# Design review: a minibinder against bacterial sulfite reductase

Target, bacterial sulfite reductase: MKNQYVIDRGCKFCFNCKWTCPADAIVVVDDLMQIDQERCRHCGRCYENCPNEAVRIIPLAEKTTATTGETHT

Starting binder: PPKYSDSVTPEQIKEALDELKGHRDMLEKALKVLVDTGLASEEVKEIYEKFKKGEASADEAAEALHDAILNLSKELQVNFANMLANMIDYINQ

Folding the sequences together gives this model.
């Protein structure tokens, strides 16, 4: 089971998650620090390395299975 | 909590970059953040590409970072200074 990681509005924009992300999944869109869910490898480094605890964990099985049939792998 | 909250001086940014000069991987990551966020000039992008190839020195990368960060808004200067502080904490662990 994989976890989904999302960055909430508590982010202080220190970019620690971005430079530590091995998949280069962290981007800034519309003045928000966001995780590109297609690139994310679900490693959790952004959660572990955020000094402001701005990263939320969502169990992926709960979110992925809720949209049934959209993921073919 | 962040090391810097309201402001940061050019000297504080230079001191942080001087600590990172011995760590090419950190300087490269810092350049990459500027490029990826759309905050790097064409000149900075060229230095980033050269630095990846080993064709630019740590001094050149640090100077490019210093100039690029100081051309940003004051809020972004604080944000990047905090990034550098986190990199310094990382290398000292």
């Amino acid at each position: 089971m994989k976890n989904q990681y999302v960055i909430d509005r508590g982010c202080k924009f220190c970019f620690n998650c971005k430079w530590t992300c091995p998949a280069d999944a962290i981007v800034v869109v519309d003045d928000l620090m966001q995780i590109d869910q297609e690139r994310c490898r679900h490693c959790g480094r952004c959660y572990e390395n955020c000094p402001n605890e701005a990263v939320r964990i969502i169990p992926l099985a709960e979110k992925t299975t809720a949209t049934t049939g959209e993921t073919h792998t | 909590p962040p090391k810097y909250s309201d402001s940061v001086t050019p000297e504080q940014i230079k001191e942080a970059l001087d600590e990172l000069k011995g760590h090419r991987d950190m300087l490269e990551k810092a350049l990459k953040v500027l490029v990826d966020t759309g905050l790097a000039s064409e000149e900075v992008k060229e230095i980033y590409e050269k630095f990846k190839k080993g064709e630019a020195s740590a001094d050149e990368a640090a100077e490019a970072l210093h100039d690029a960060i100081l051309n940003l808004s004051k809020e972004l200067q604080v944000n990047f200074a905090n990034m550098l502080a986190n990199m310094i904490d990382y290398i000292n662990q």

Every structure and binding effect described here was computed, not measured.

## 1. M87D

Binder M87, in helix 5, rested against target W19. With M87D, the binder was predicted to bind far less tightly than the starting design, and no reliable complex emerged. The likely cause was a short, charged carboxylate replacing a nonpolar chain that had covered the tryptophan ring. The starting design remained the incumbent.

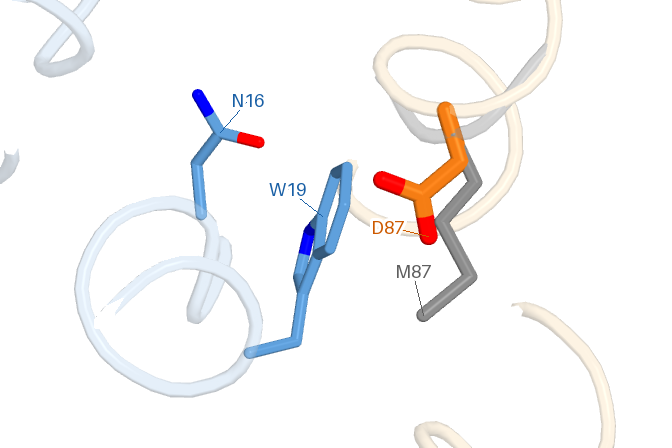
M87D overlaid on the earlier complex near target N16 and W19, with the old side chain gray, the new one orange and target residues blue. Throughout, dashed lines are the polar contacts of just the one model drawn; the discussion ignores those that don't recur across predictions.

## 2. N86Y

Binder N86, also in helix 5, touched target N16. The predicted effect of N86Y was that binding became neither stronger nor weaker. The tyrosine kept that contact and reached target C14 and P51, so there seemed to be room for a ring but little reward for it. The mutation was not kept.

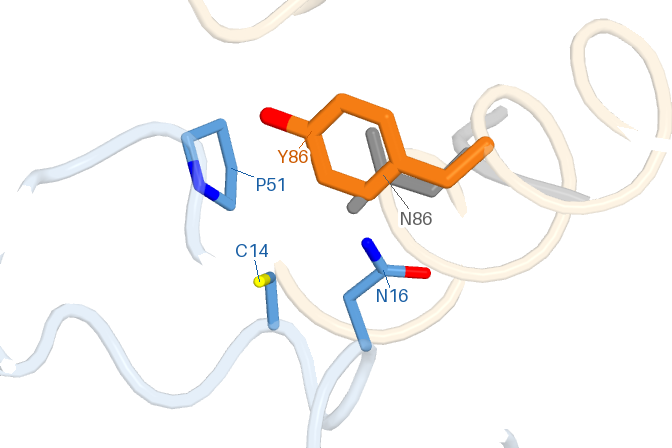
N86Y with target C14, N16 and P51.

## 3. P1R/K32R/F80A

Binder P1 grazed target P51 and N52, K32 in helix 2 formed a salt bridge with target D24, and F80 in helix 5 lay against target F15. The binder was changed by P1R/K32R/F80A, and what followed was impaired predicted binding.

R1 brushed only target P51, R32 kept the salt bridge, and A80 had no lasting contact. Losing the aromatic pairing plausibly outweighed new hydrogen bonds from binder N79 to the backbone of target K12 and F13, though no mutation was isolated. The incumbent stayed.

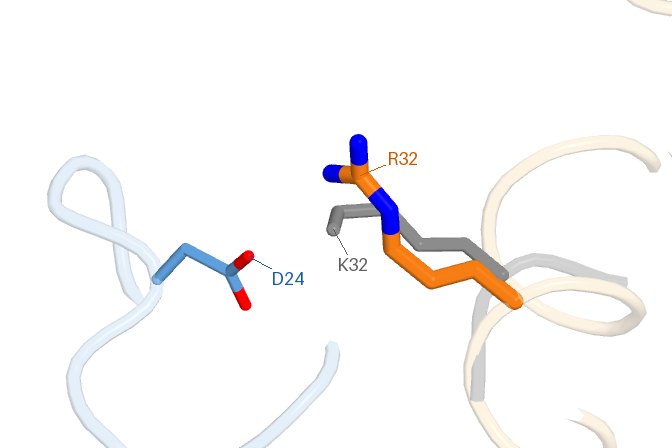
K32R with target D24.

## 4. P2S/A16L/L76I

Binder P2, in the N-terminal loop, skimmed target N52, while binder A16 in helix 1 and L76 in helix 5 had no consistent partner. In the P2S/A16L/L76I candidate, the modelled association was about as strong as in the incumbent. S2 still only skimmed target N52 and the other two positions stayed unengaged, which probably explained the tie. Nothing was carried forward.

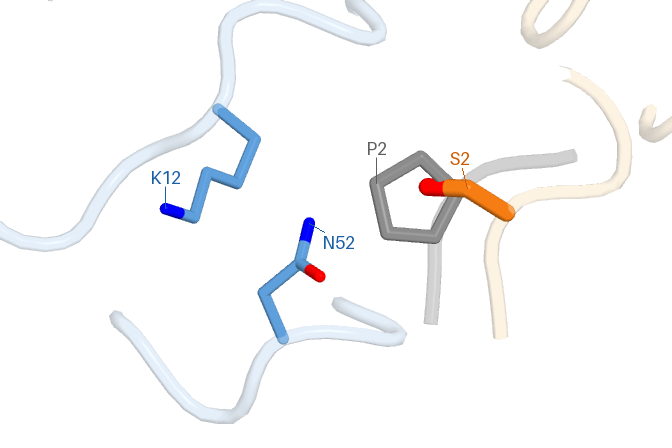
P2S with target K12 and N52.

## 5. P2N/K32R/Y90F

Binder P2 lightly touched target N52, K32 paired with target D24, and Y90 in helix 5 leaned on target W19. Where P2N/K32R/Y90F was made, predicted affinity climbed.

N2 settled against target C14, while R32 and F90 retained their predecessors' contacts. The new loop contact or a less polar ring beside the tryptophan may have helped, but the contributions could not be separated. This candidate became the incumbent.

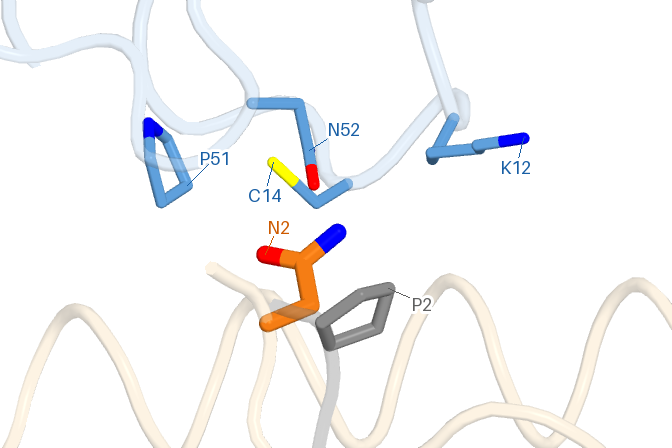
P2N with target K12, C14, P51 and N52.

## 6. E75R

Binder E75, in helix 5, made no sustained contact with the target. With E75R, the binder was predicted to bind much less tightly and could not be placed with confidence. The contacts did not explain this loss, and E75 was retained.

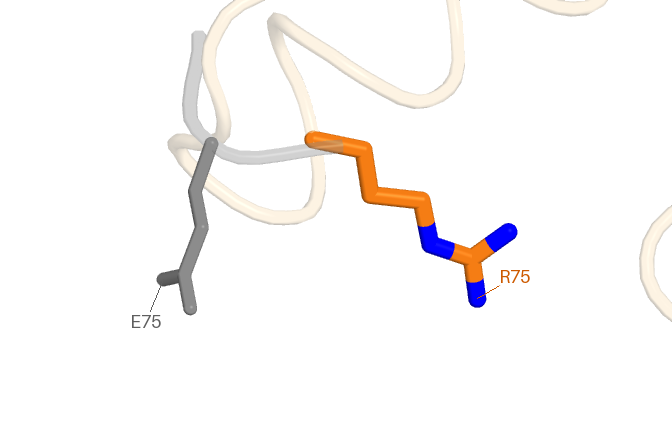
E75R overlaid on the earlier complex, with no target residue near enough to draw.

## 7. N2D/K29L/M87Q

Binder N2 touched target C14, while K29 in helix 2 and M87 both met target W19. The computed effect of N2D/K29L/M87Q was that binding became far weaker, with no dependable bound structure. A polar side chain without a ring at position 87 echoed M87D and may have covered the tryptophan poorly, although either other mutation could have contributed. The incumbent stood.

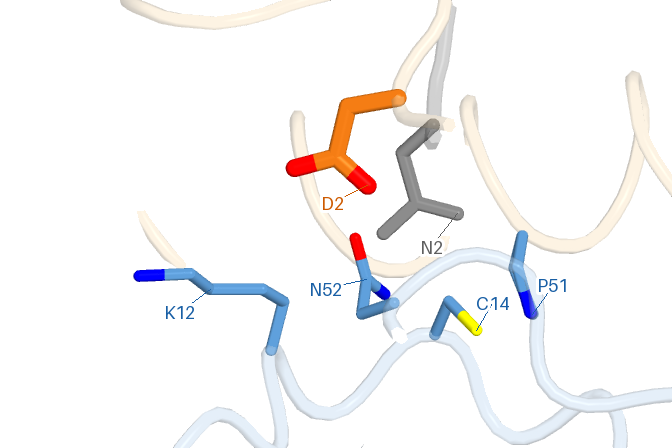
N2D overlaid on the earlier complex near target K12, C14, P51 and N52.

## 8. M26F/D36N/M83E

In binder helix 2, M26 touched target W19 and D36 formed a salt bridge with target K18. M83, in helix 5, covered target F15 and W19. After M26F/D36N/M83E, predicted binding was severely impaired, and the binder found no clear placement.

Burying a glutamate between aromatic rings was a likely penalty, possibly compounded by neutralizing D36 or enlarging residue 26. The candidate was dropped.

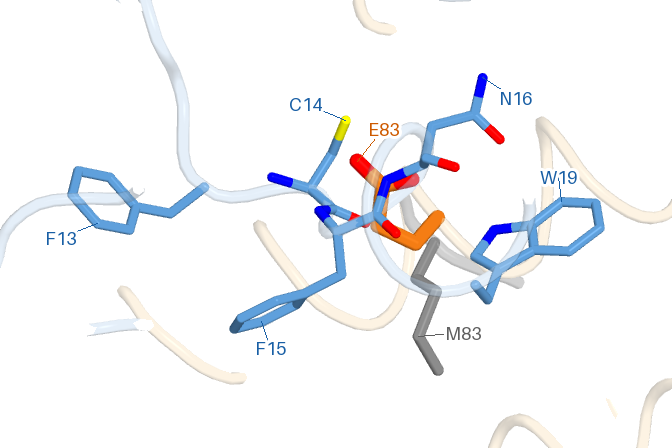
M83E overlaid on the earlier complex near target F13, C14, F15, N16 and W19.

## 9. L76I/N79G/M87Y

Along binder helix 5, L76 had no regular partner, N79 lay against target F13, and M87 against target W19. In the L76I/N79G/M87Y candidate, the modelled association was stronger than in the incumbent, which it replaced.

The binder repositioned. I76 met target F13 and D31, G79 grazed target K12, F13 and C14, and Y87 hydrogen-bonded to target W19. Binder R32 and V33 also reached that tryptophan, though R32 gave up its salt bridge to target D24 and approached the like-charged target K18. Binder N2 left target C14, and M26 left target W19.

Glycine may have let the helix reseat, while tyrosine offered both a ring and a hydroxyl. L76I had appeared in candidate 4 without a net benefit, so the gain could be credited only to the combination.

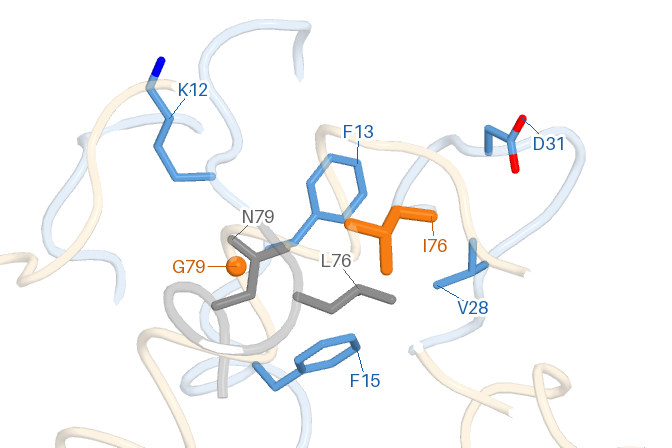
N79G and L76I with target K12, F13, F15, V28 and D31.

## 10. K29F/V33L/D36F

In binder helix 2, K29 touched target W19, V33 sat against target F15 and W19, and D36 paired with target K18 near target D24. Where K29F/V33L/D36F was made, predicted affinity fell steeply, and no credible complex formed. Bulkier side chains probably crowded this face of the helix while also removing its salt bridge. None was kept.

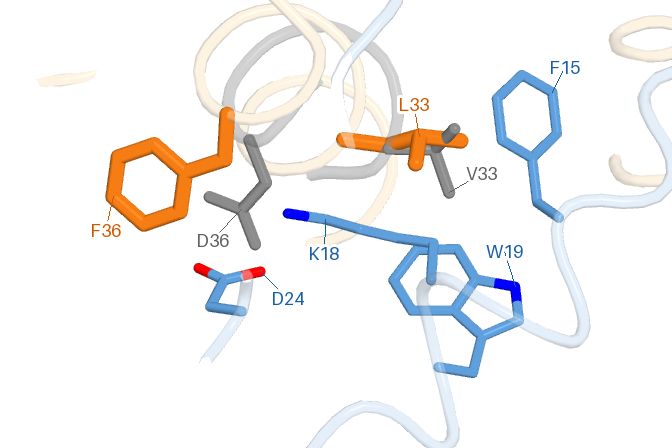
V33L and D36F with target F15, K18, W19 and D24.

## 11. R32E/V33R/F80Q

Binder R32 lay on target W19 near target K18, V33 touched target F15 and W19, and F80 also met target F15. With R32E/V33R/F80Q, the binder was predicted to bind far less tightly, and its position was uncertain.

Any attraction between E32 and target K18 was probably overwhelmed by placing charged and polar groups against the target's aromatic rings. The incumbent was unchanged.

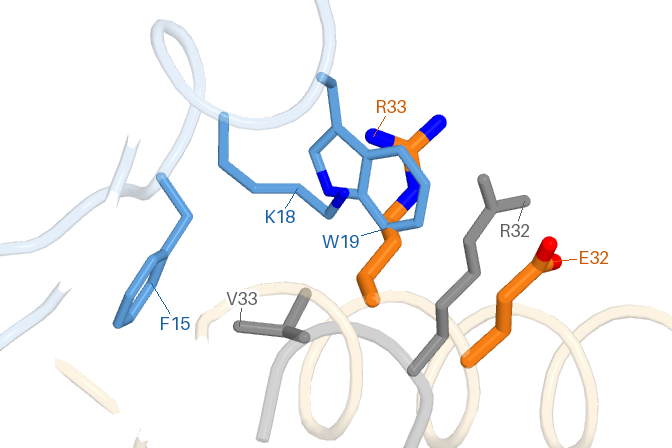
V33R and R32E overlaid on the earlier complex near target F15, K18 and W19.

## 12. E75R

In the current incumbent, binder E75 rested on target F13. The predicted effect of E75R was that binding became stronger, and the mutation was carried forward.

R75 kept that contact and hydrogen-bonded to the backbone of target R9 and C11. Those bonds, or the removal of a negative charge near target D31, could have supplied the gain. The same mutation had fared very poorly in candidate 6, suggesting that its value depended on the repositioning in candidate 9.

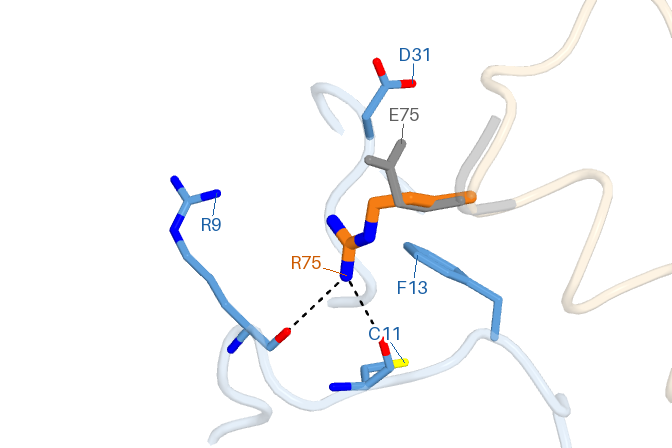
E75R with target R9, C11, F13 and D31.

## 13. E49K/N71Q/Y87M

Binder E49 in helix 3 and N71 in helix 4 had no stable target contacts, whereas Y87 hydrogen-bonded to target W19. The binder was changed by E49K/N71Q/Y87M, and a large impairment in computed binding followed.

K49 and Q71 stayed unengaged, and M87 touched the tryptophan without the hydrogen bond. The binder moved, bringing N2 to target C14, P51 and N52, but separating R32 from target W19 and breaking a backbone hydrogen bond between binder T37 and target V28. Y87M was the likeliest cause, though indirect effects of the others remained possible. The incumbent stayed.

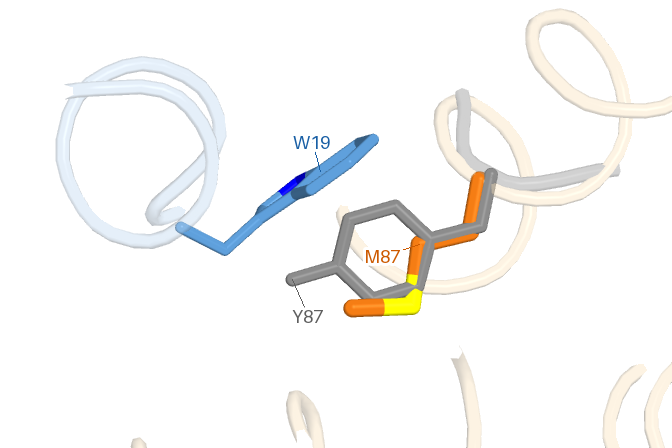
Y87M with target W19, the old binder overlaid on the new arrangement.

## 14. T37L/R75F/G79V

Binder T37, in helix 2, touched target F15 and K18 and shared a backbone hydrogen bond with target V28. R75 engaged target R9, C11 and F13, and G79 skimmed target K12, F13 and C14. In the T37L/R75F/G79V candidate, the modelled association was far weaker than in the incumbent.

No convincing bound arrangement emerged. Added bulk at positions 37 and 79 may have blocked close approach, though R75F could also have mattered. All three were discarded.

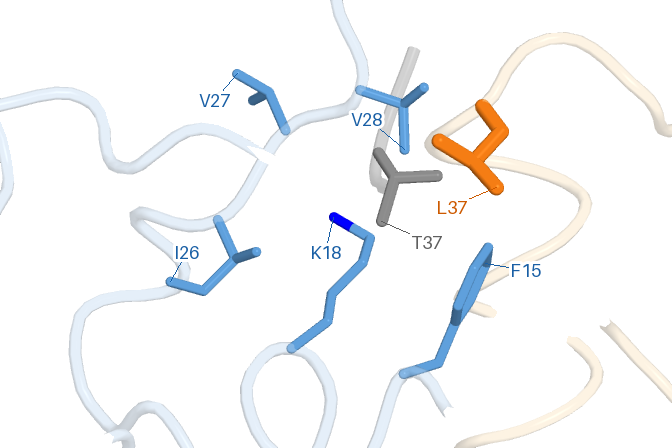
T37L with target F15, K18, I26, V27 and V28.

## 15. R75Q

Binder R75 lay on target F13 and hydrogen-bonded to the backbone of target R9 and C11. Where R75Q was made, predicted affinity was roughly preserved.

Q75 kept the ring contact but lost the hydrogen bonds, while binder S73 regained a contact with target D31. The bonds therefore seemed replaceable, and candidate 12 may have gained mainly by shedding the glutamate's charge. The incumbent kept R75.

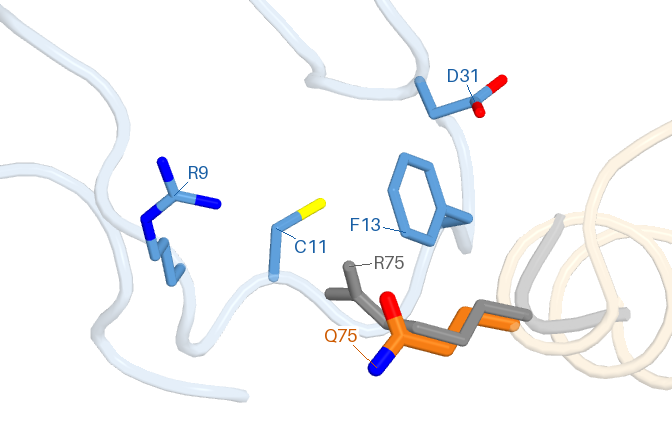
R75Q with target R9, C11, F13 and D31.

## 16. F80K

Binder F80 sat against target F15. With F80K, the binder was predicted to bind far less tightly, leaving no trustworthy complex. Lysine probably both removed the ring contact and forced a charge into a nonpolar site, consistent with the losses in candidates containing F80A and F80Q. F80 was retained.

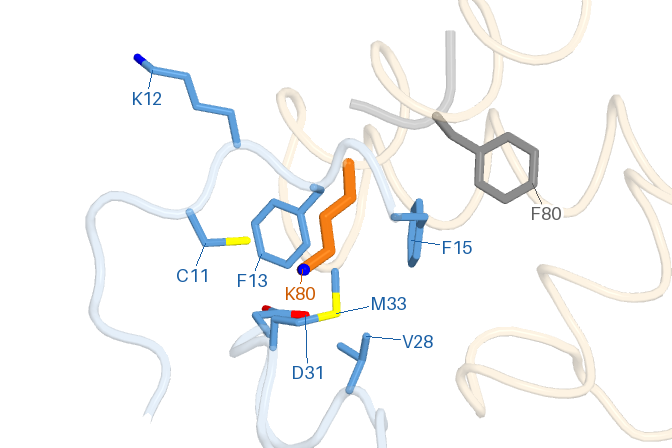
F80K overlaid on the earlier complex near target C11, K12, F13, F15, V28, D31 and M33.

## 17. V33I/R75D/Y87F

Binder V33 touched target F15 and W19, R75 engaged target R9, C11 and F13, and Y87 hydrogen-bonded to target W19. The computed effect of V33I/R75D/Y87F was that binding became weaker.

I33 kept its partners and added target K18, D75 held only target F13, and F87 scarcely reached target W19, which gained binder M83 but lost R32. The missing hydroxyl and the return of an acid at position 75 were both plausible costs. The incumbent stood.

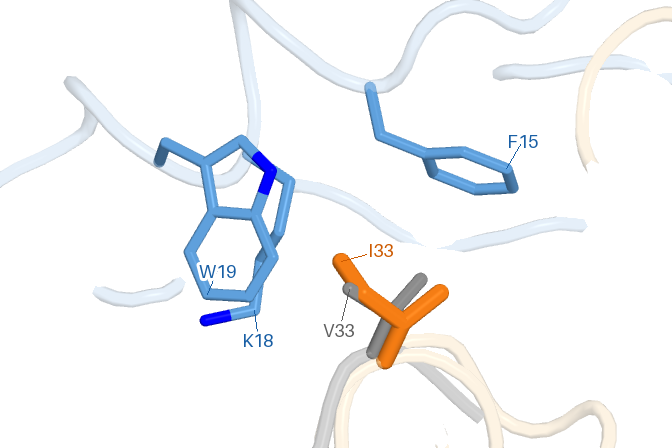
V33I with target F15, K18 and W19.

## 18. K29E/D36N/Y87W

Binder K29 and Y87 both engaged target W19, and D36 formed the salt bridge with target K18. The binder was changed by K29E/D36N/Y87W, and predicted binding was heavily impaired.

E29 only brushed the target tryptophan, W87 touched it without a hydrogen bond, and R32 left it. N36 merely grazed target K18, I26 and V27. A new hydrogen bond from binder S73 to target D31 apparently could not offset these losses, and the candidate was dropped.

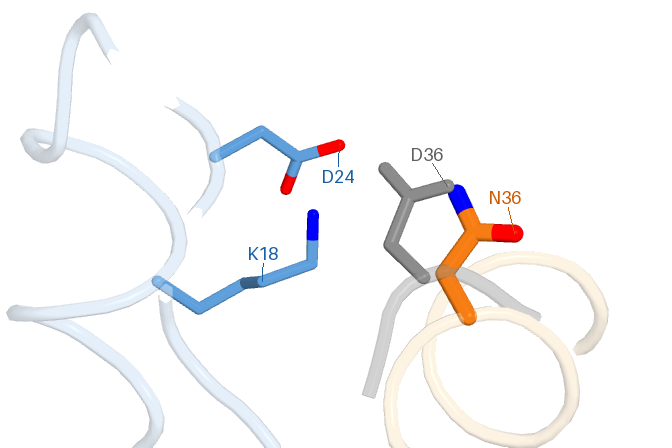
D36N with target K18 and D24.

## 19. K29E/D36I/I76A

Binder K29 rested on target W19, D36 paired with target K18, and I76 touched target F13. In the K29E/D36I/I76A candidate, the modelled association was much weaker than in the incumbent, with no well-defined complex. Removing the salt bridge while reducing nonpolar cover on both rings probably undermined the interface at separate points. The incumbent remained.

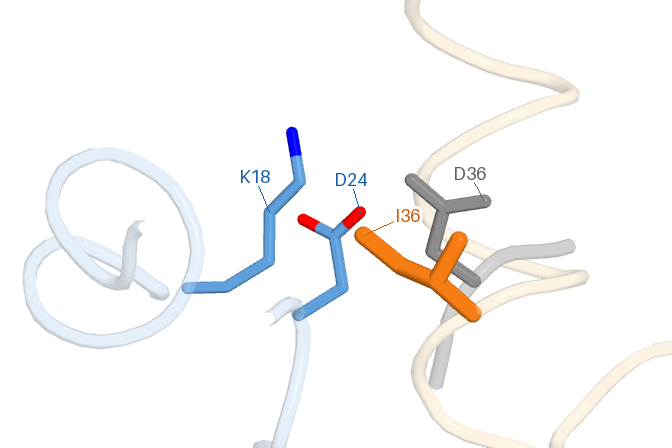
D36I with target K18 and D24.

## The final design

Candidate 12 was the best overall, with far better predicted binding than the starting design. It carried P2N/K32R/E75R/L76I/N79G/M87Y/Y90F.

Final binder: PNKYSDSVTPEQIKEALDELKGHRDMLEKALRVLVDTGLASEEVKEIYEKFKKGEASADEAAEALHDAILNLSKRIQVGFANMLANYIDFINQ

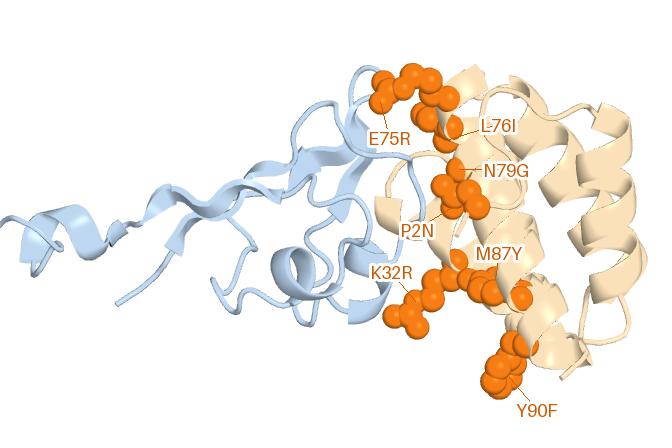
The whole final complex, with the target pale blue, the binder pale orange and side chains that differ from the start as orange spheres.

## What this target wants from a binder

The predictions favored covering target F13, F15 and W19 with binder helices 2 and 5. This meant a compact hydrophobe at 33, isoleucine at 76, phenylalanine at 80 and methionine at 83, with the long chains of K29 and R32 against the tryptophan. Alongside I76 and G79, position 87 did best as a tyrosine hydrogen-bonded to target W19.

Around that core, they favored binder D36 paired with target K18, and binder T37 and L39 against target V28. Position 75 accepted arginine or glutamine in the final arrangement, although arginine had been harmful before the binder moved.

They disfavored charge against the aromatic patch, most clearly M87D and F80K. Every candidate that replaced D36 or Y87, or enlarged T37 and G79, also lost predicted affinity, but those warnings rested on combined mutations.